# Designing a minibinder against a Streptomyces albus ester cyclase

The surface that the binder covers on this ester cyclase combines an exposed strand edge with a neighbouring hydrophobic patch, bordered by helices and loops. The starting binder pairs its second strand with that edge and lays its second helix across the patch. All structures and binding outcomes here are computed predictions, and none comes from an assay.

Target sequence: MNDRRFSDLDESVQDELTYNDKVLTRQEYADMIAADIKAVPDLRFDAHLLLTDDDIVACRLWFDCTPTGTLFGQTPTGRRISFGEHVFYRFRAGRIAQVWSLIDRDAVATQLTG

Starting binder sequence: EDEFVFELDEDTDLEDVEDELEEDPDGISFSFTYDDDDGVATFSISPDGGSDDGYALYLFLLFLAFIKNIAEWLNRRRRKRRQ

Predicted starting complex, target first:
Amino acid sequence: MNDRRFSDLDESVQDELTYNDKVLTRQEYADMIAADIKAVPDLRFDAHLLLTDDDIVACRLWFDCTPTGTLFGQTPTGRRISFGEHVFYRFRAGRIAQVWSLIDRDAVATQLTG
Amino acid sequence: EDEFVFELDEDTDLEDVEDELEEDPDGISFSFTYDDDDGVATFSISPDGGSDDGYALYLFLLFLAFIKNIAEWLNRRRRKRRQ
């Protein structure tokens, strides 16, 4: 029986993980993500590319949103923006153990200041 | 305290996955595509009719669960093709 119920973050993320080579607790990772996405009430997750090899997932995410709070140090302008993220996840025992994330912060800054 | 349950197995048809994802009544839309020739998956998770800051953490949790399940599904398909 394949019972994959997703009730909270401890089913998806190790109690400690690395994020861009820095050790975080699960809660620190959740807090970081929550702070970022709170700025973007119309957030959606569009994975334009998802590839796997064993315990690694590589993903190209695309965001098309209108921020209402500070995002990556940029003040909201009411303007709709779009930007990409390339992220690698490594799983251990079915939970995320490592994350390497690169967000196109220059695209965000250009669209919110220019 | 609501939980979303999303399951893929080795025998799940792509069309069935898309139908199940589109039936979510909680105001969250899913879509999923898989190109068997390329071995590439795409997906989208979004709120249906508007933005609401109450969904942000749920969307992220669903995203994590979704990539895990899709990754396991893709790895199983690759193992079956090799054998």

Each design is made from the best one so far, called the reference, and compared with it. The starting binder is the first reference.

## The helix face and the paired strand

Q: What is the predicted binding outcome of F63L with K68W?

A: Impaired binding. In the reference, binder Phe63 rests against target Phe45, Leu61 and Tyr89, while binder Lys68 lies along target Phe91 and hydrogen-bonds to the Gly94 backbone. The new design cannot be placed reliably on the target. Leucine may underfill the aromatic site, or tryptophan may crowd the lysine's position, but their effects cannot be separated.

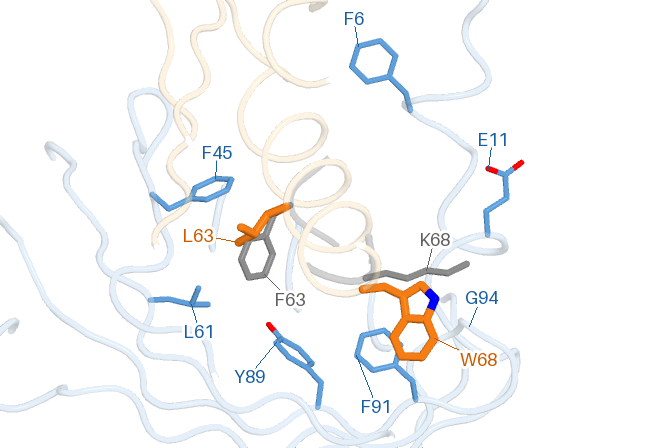
K68W and F63L, with old side chains in gray, new ones in orange and target residues, including Phe45, Tyr89, Phe91 and Gly94, in blue. Dashes in these pictures mark polar contacts in a single prediction; the text goes by what most predictions agree on, which may be fewer bonds.

Q: Compared with the reference, does the F6Y design have improved predicted binding?

A: No, it is on a par. Binder position 6 lies in a loop and makes no lasting target contact with either side chain, so the added hydroxyl has no evident partner.

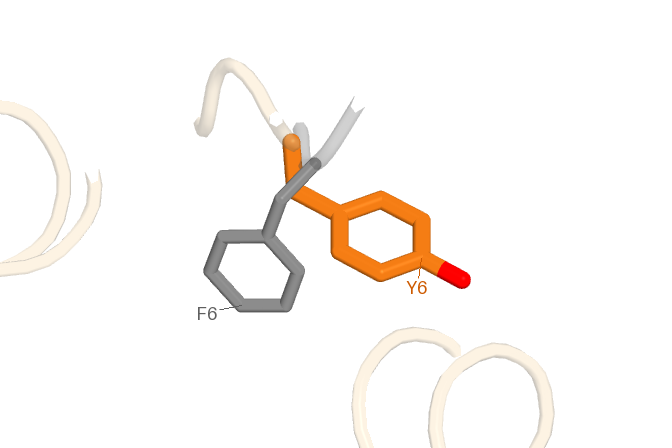
F6Y, with no target residue near enough to show.

Q: Will T42S, S44T and K68R let the binder engage the target more strongly?

A: No, it is predicted to bind about as strongly. On the binder strand, Ser42 stays against target His48 and adds a hydrogen bond to its backbone, while Thr44 keeps the bond to target Asp46. On the helix, Arg68 preserves the lysine's contacts and also bonds to the target's Glu11 backbone. The salt bridge from binder Arg78 to target Asp53 disappears, possibly offsetting these gains.

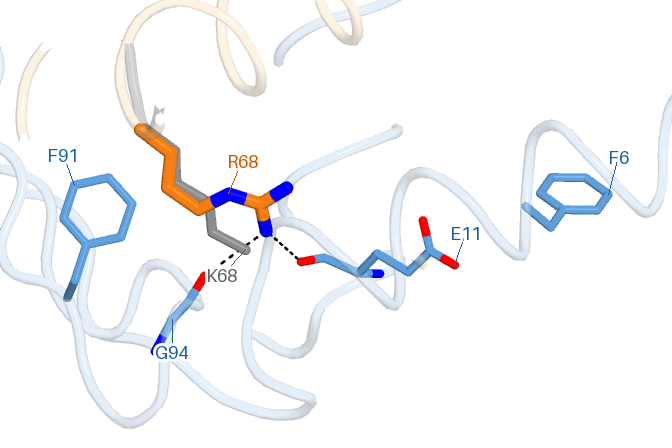
K68R beside target Phe6, Glu11, Phe91 and Gly94.

Q: Does T42S alone confer improved recognition of the target?

A: No; predicted recognition is unaffected. Threonine and serine both sit against target His48, suggesting that the threonine's methyl group contributes little at this strand position.

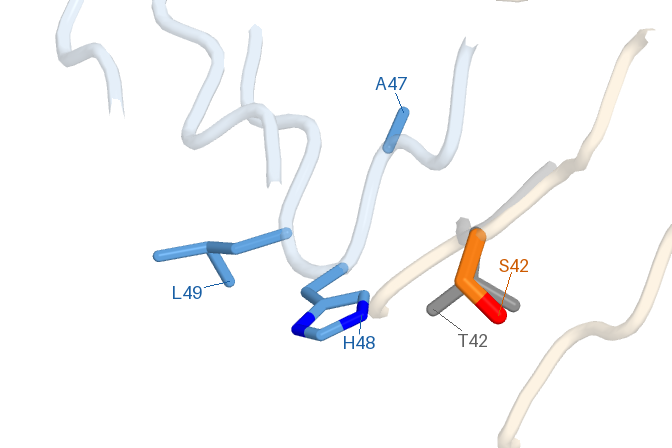
T42S beside target Ala47, His48 and Leu49.

Q: What does L64V do to affinity for the target?

A: It leaves modelled affinity unchanged. Leu64 on the binder helix touches target Ser12, Tyr89 and Ile96, whereas the shorter valine reaches only Ile96. Binder Ile67 picks up contact with target Phe91, which may compensate.

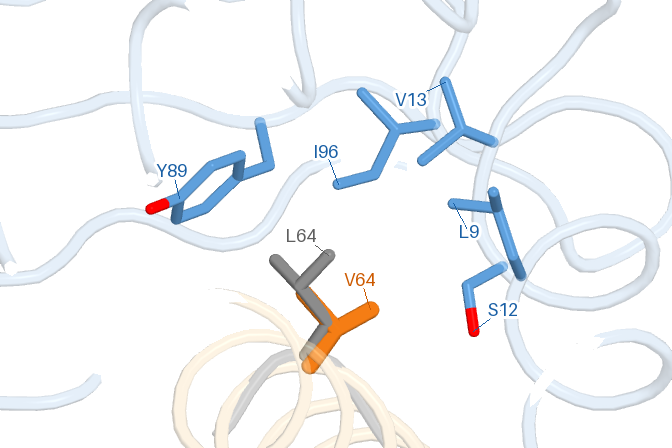
L64V near target Ser12, Tyr89 and Ile96.

Q: How would you describe the impact of L8Y on binding?

A: Negligible, according to the prediction. Neither leucine nor tyrosine at this binder loop position stays in contact with the target.

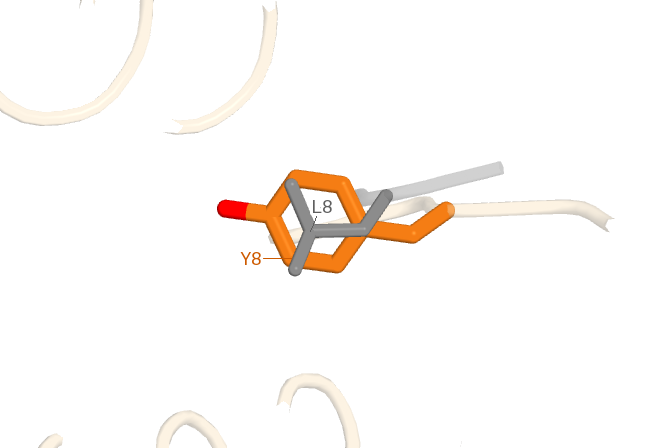
L8Y, with no target residue within drawing distance.

Q: How would you characterise the binding outcome of S46T with I70Q?

A: Predicted binding is impaired. In the reference, Ser46 on the binder strand touches target Arg44, and Ile70 on the helix meets target Leu50. No dependable bound arrangement emerges after the changes. A polar amide may suit the leucine poorly, or a branched threonine may crowd the strand, but neither change is tested alone.

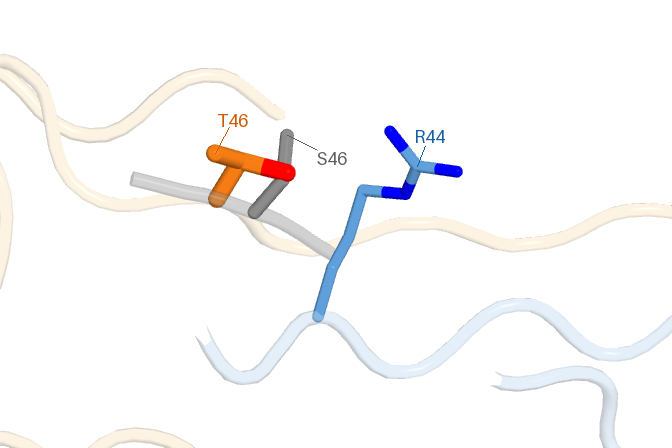
S46T next to target Arg44.

Q: Does the design with E7V, A65Y and R76L bind better than the reference?

A: No, computed binding is comparable. Binder positions 7 and 76 have no persistent target contact before or after. Ala65 on the binder helix sits against target Phe6, whereas tyrosine only grazes target Ser12. Binder Phe60 gains contact with target Ile37, but binder Lys68 loses its hydrogen bond to target Gly94, and binder Arg78 loses its salt bridge.

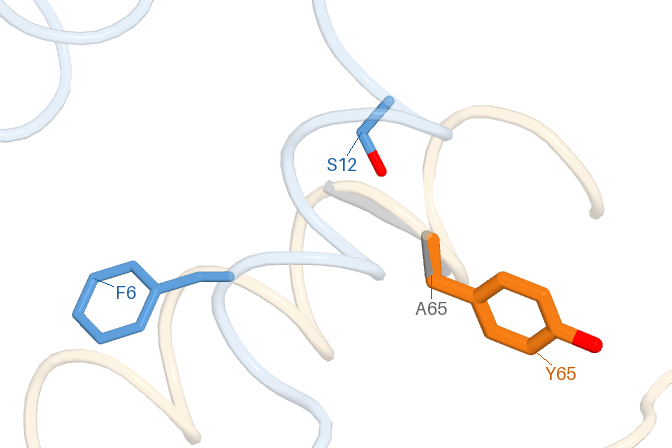
A65Y near target Phe6 and Ser12.

Q: Will F43N with I45Y make the binder hold the target more strongly?

A: No, less strongly in the prediction, so the starting binder remains the reference. Its Phe43 and Ile45 form backbone hydrogen bonds with target Ala47 and Phe45, respectively, and Phe43 also packs against Ala47. The altered binder has no trustworthy placement. Backbone pairing depends on how the side chains hold a strand in position, and either change could disturb that support.

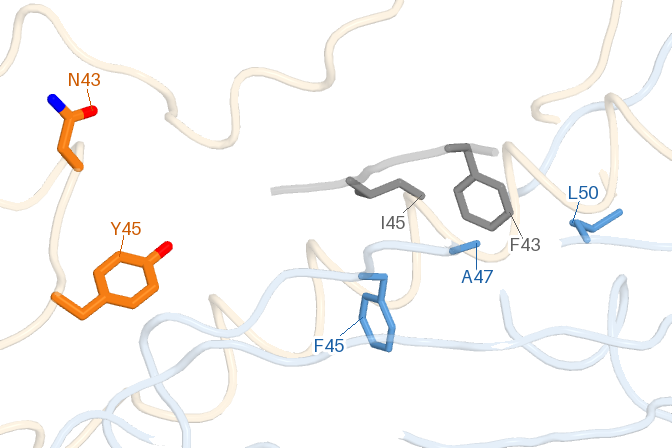
F43N and I45Y laid onto the reference's pose, with target Phe45, Ala47 and Leu50.

## The start of the helix and the start of the strand

Q: Do S44T, G50P and L57F confer improved recognition of the target?

A: Yes, predicted recognition improves, and this design becomes the reference. Binder Leu57 only brushes target Ile37, whereas phenylalanine spreads over Ala30, Ile33, Ala34 and Ile37 on a target helix. Binder Thr44 touches target Asp46 without the serine's hydrogen bond, and loop position 50 has no stable contact as glycine or proline. Covering nonpolar surface with a broad ring is a plausible explanation, although L57F is never isolated.

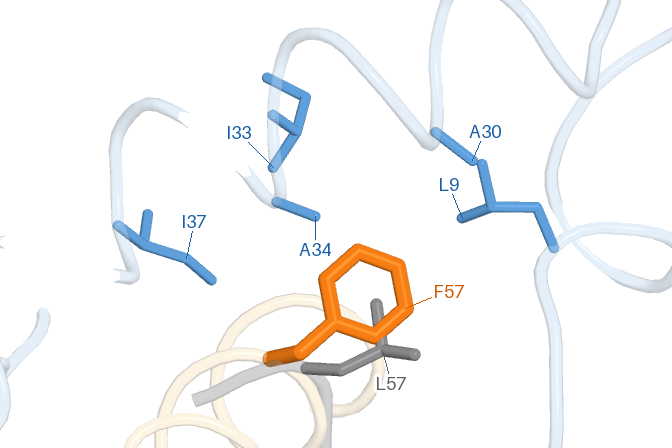
L57F beside target Ala30, Ile33, Ala34 and Ile37.

Q: What does A56R do to affinity?

A: It raises predicted affinity and is carried into the reference. Ala56 on the binder helix touches only target Ile37. Arginine extends along target Ile37, Val40, Pro41 and Leu43 and hydrogen-bonds to the backbones of Ile37 and Lys38. It probably suits this site because the end of a helix exposes carbonyl oxygens to a long hydrogen-bond donor. Nearby, binder Pro50 settles against target Pro41, while binder Ser51 loses its bond to that residue.

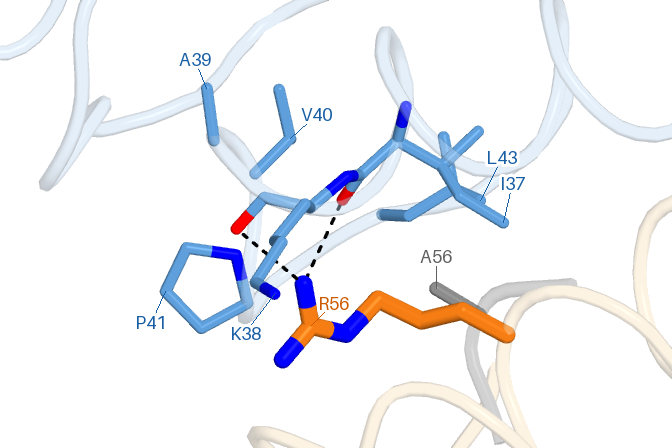
A56R with the target stretch from Ile37 to Pro41, and Leu43.

Q: What impact does V40I have on binding?

A: Its expected impact is negligible, and valine stays. Both side chains on the binder strand lie against target Leu49, so the extra carbon finds no new partner. Added contact between binder Leu64 and target Tyr89 brings no evident benefit.

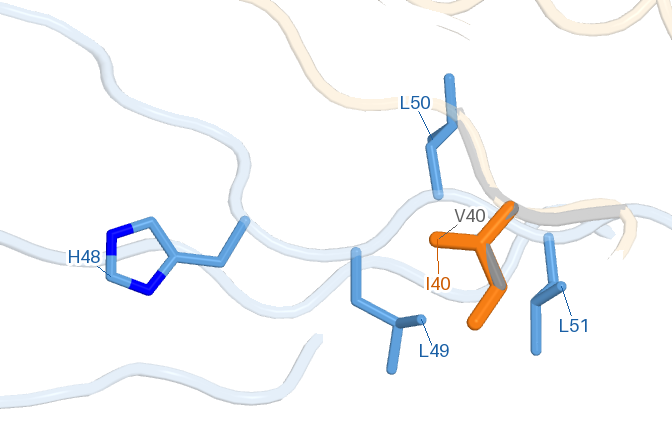
V40I alongside target His48, Leu49, Leu50 and Leu51.

Q: What binding outcome follows from G39D with D53E?

A: Improved predicted binding, and both changes join the reference. On the binder helix, Asp53 scarcely reaches target Ile37 and Lys38, whereas the longer glutamate rests against Lys38. On the strand, Gly39 skims target Leu50 and Leu51, and aspartate skims only Leu51. Binder Arg78 also gains packing against target Thr52. Bringing an acidic side chain up to the lysine may help, but the gain belongs to the pair.

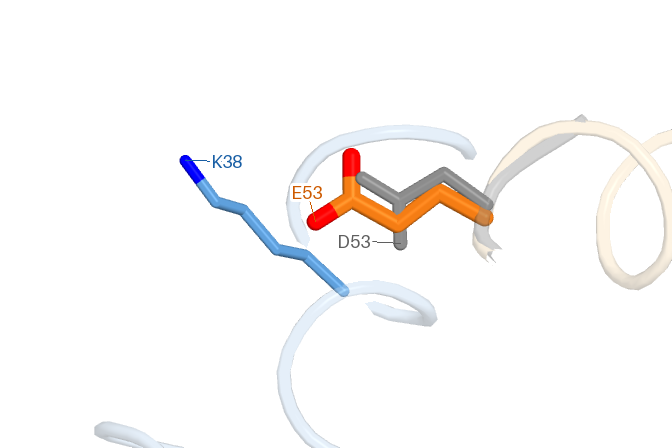
D53E next to target Lys38.

Q: Compared with the reference, does G54D improve binding?

A: No, modelled binding is on a par, and glycine stays. Gly54 on the binder helix has no regular target contact. Aspartate makes only glancing contact with target Arg5, apparently too little for the opposite charges to matter.

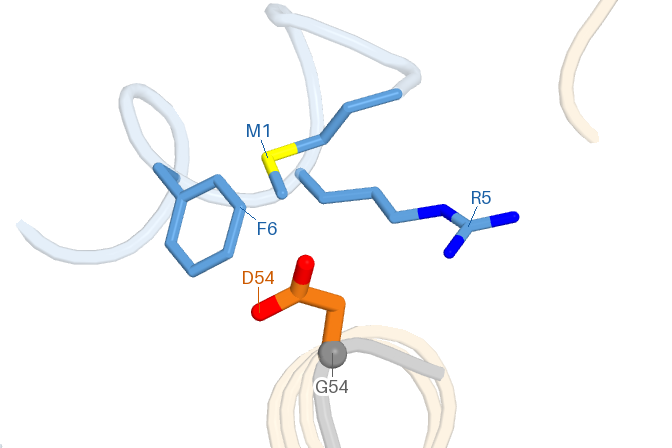
G54D near target Met1, Arg5 and Phe6.

## The strand edge and the helix flanks

Q: Will I45V let the binder engage the target more strongly?

A: No, it is predicted to bind less strongly. The backbone hydrogen bond to target Phe45 survives, so the contacts do not explain the decline. Isoleucine's extra carbon may support packing around the paired strand.

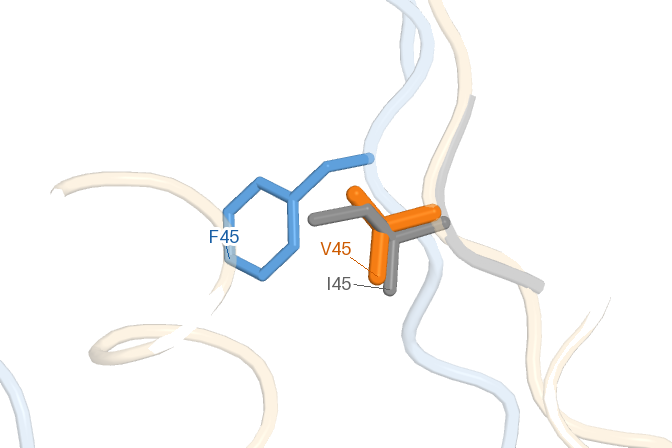
I45V opposite target Phe45.

Q: Does E20L with I45V confer improved recognition?

A: No, predicted recognition worsens. Position 20, in the binder's first helix, makes no sustained target contact either way. Val45 keeps the backbone bond to target Phe45, and binder Tyr58 gains contact with target Phe6. Since I45V is unfavorable alone, it is the likely cause.

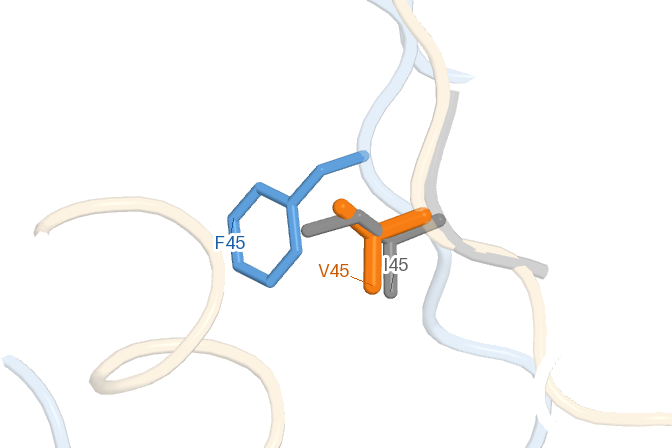
I45V with target Phe45, in the design that also carries E20L.

Q: What do I45V and N75Q together do to affinity?

A: They lower computed affinity. Gln75 on the binder helix retains the asparagine's bond to the target's Asp54 backbone and adds packing and a hydrogen bond with target Thr52. Binder Arg78 loses its packing there, while Val45 still pairs with target Phe45. The glutamine's new contacts evidently do not make up for I45V.

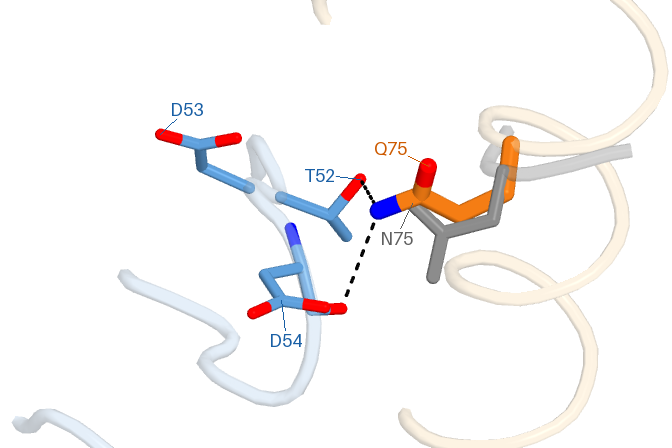
N75Q beside target Thr52, Asp53 and Asp54.

Q: How would you describe the impact of E1G with L61M on binding?

A: Negligible, as modelled, so neither change is kept. The binder's first residue has no settled target contact in either form. Met61 on the helix keeps the leucine's contacts with target Asp8 and Leu9 and also reaches target Phe6, while binder Phe57 gains contact with target Ala34. Wider contact does not necessarily improve the prediction.

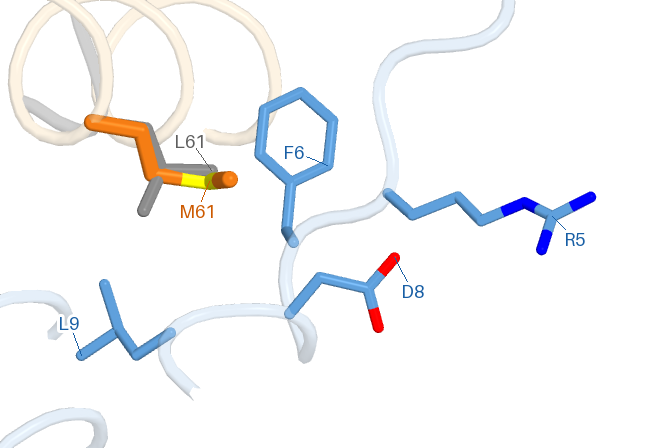
L61M near target Arg5, Phe6, Asp8 and Leu9.

## The whole interface

The best design carries G39D, S44T, G50P, D53E, A56R and L57F. It is predicted to bind far better than the starting binder, and its interface is modelled with confidence.

Final binder sequence: EDEFVFELDEDTDLEDVEDELEEDPDGISFSFTYDDDDDVATFTISPDGPSDEGYRFYLFLLFLAFIKNIAEWLNRRRRKRRQ

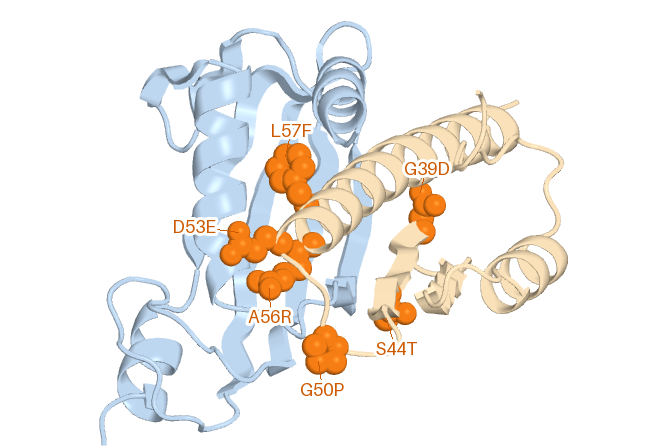
The final complex, with the target in pale blue, the binder in pale orange and side chains that differ from the start as orange spheres.

The predictions favor a binder strand whose Ala41, Phe43 and Ile45 pair through their backbones with target Leu50, Ala47 and Phe45. Beside it, hydrophobic Leu59, Phe60, Phe63 and Ile67 on the binder helix cover the patch around target Phe45 and Tyr89. Farther along, polar Lys68, Asn75 and Arg78 offer hydrogen bonds to the target backbone.

The clearest single gain is arginine at binder position 56, which reaches the backbone of target Ile37 and Lys38. The favored designs also have an aromatic ring at 57 against the target's nonpolar helix face and glutamate at 53 near target Lys38, although each arrives with other changes.

Conservative changes at binder positions 40, 42, 61 and 64 are tolerated, and changes at loop positions 6 and 8 offer no predicted gain. The predictions argue against shortening Ile45 to valine, and against the pairs F63L with K68W, S46T with I70Q, and F43N with I45Y, each of which replaces a large hydrophobic side chain at the interface.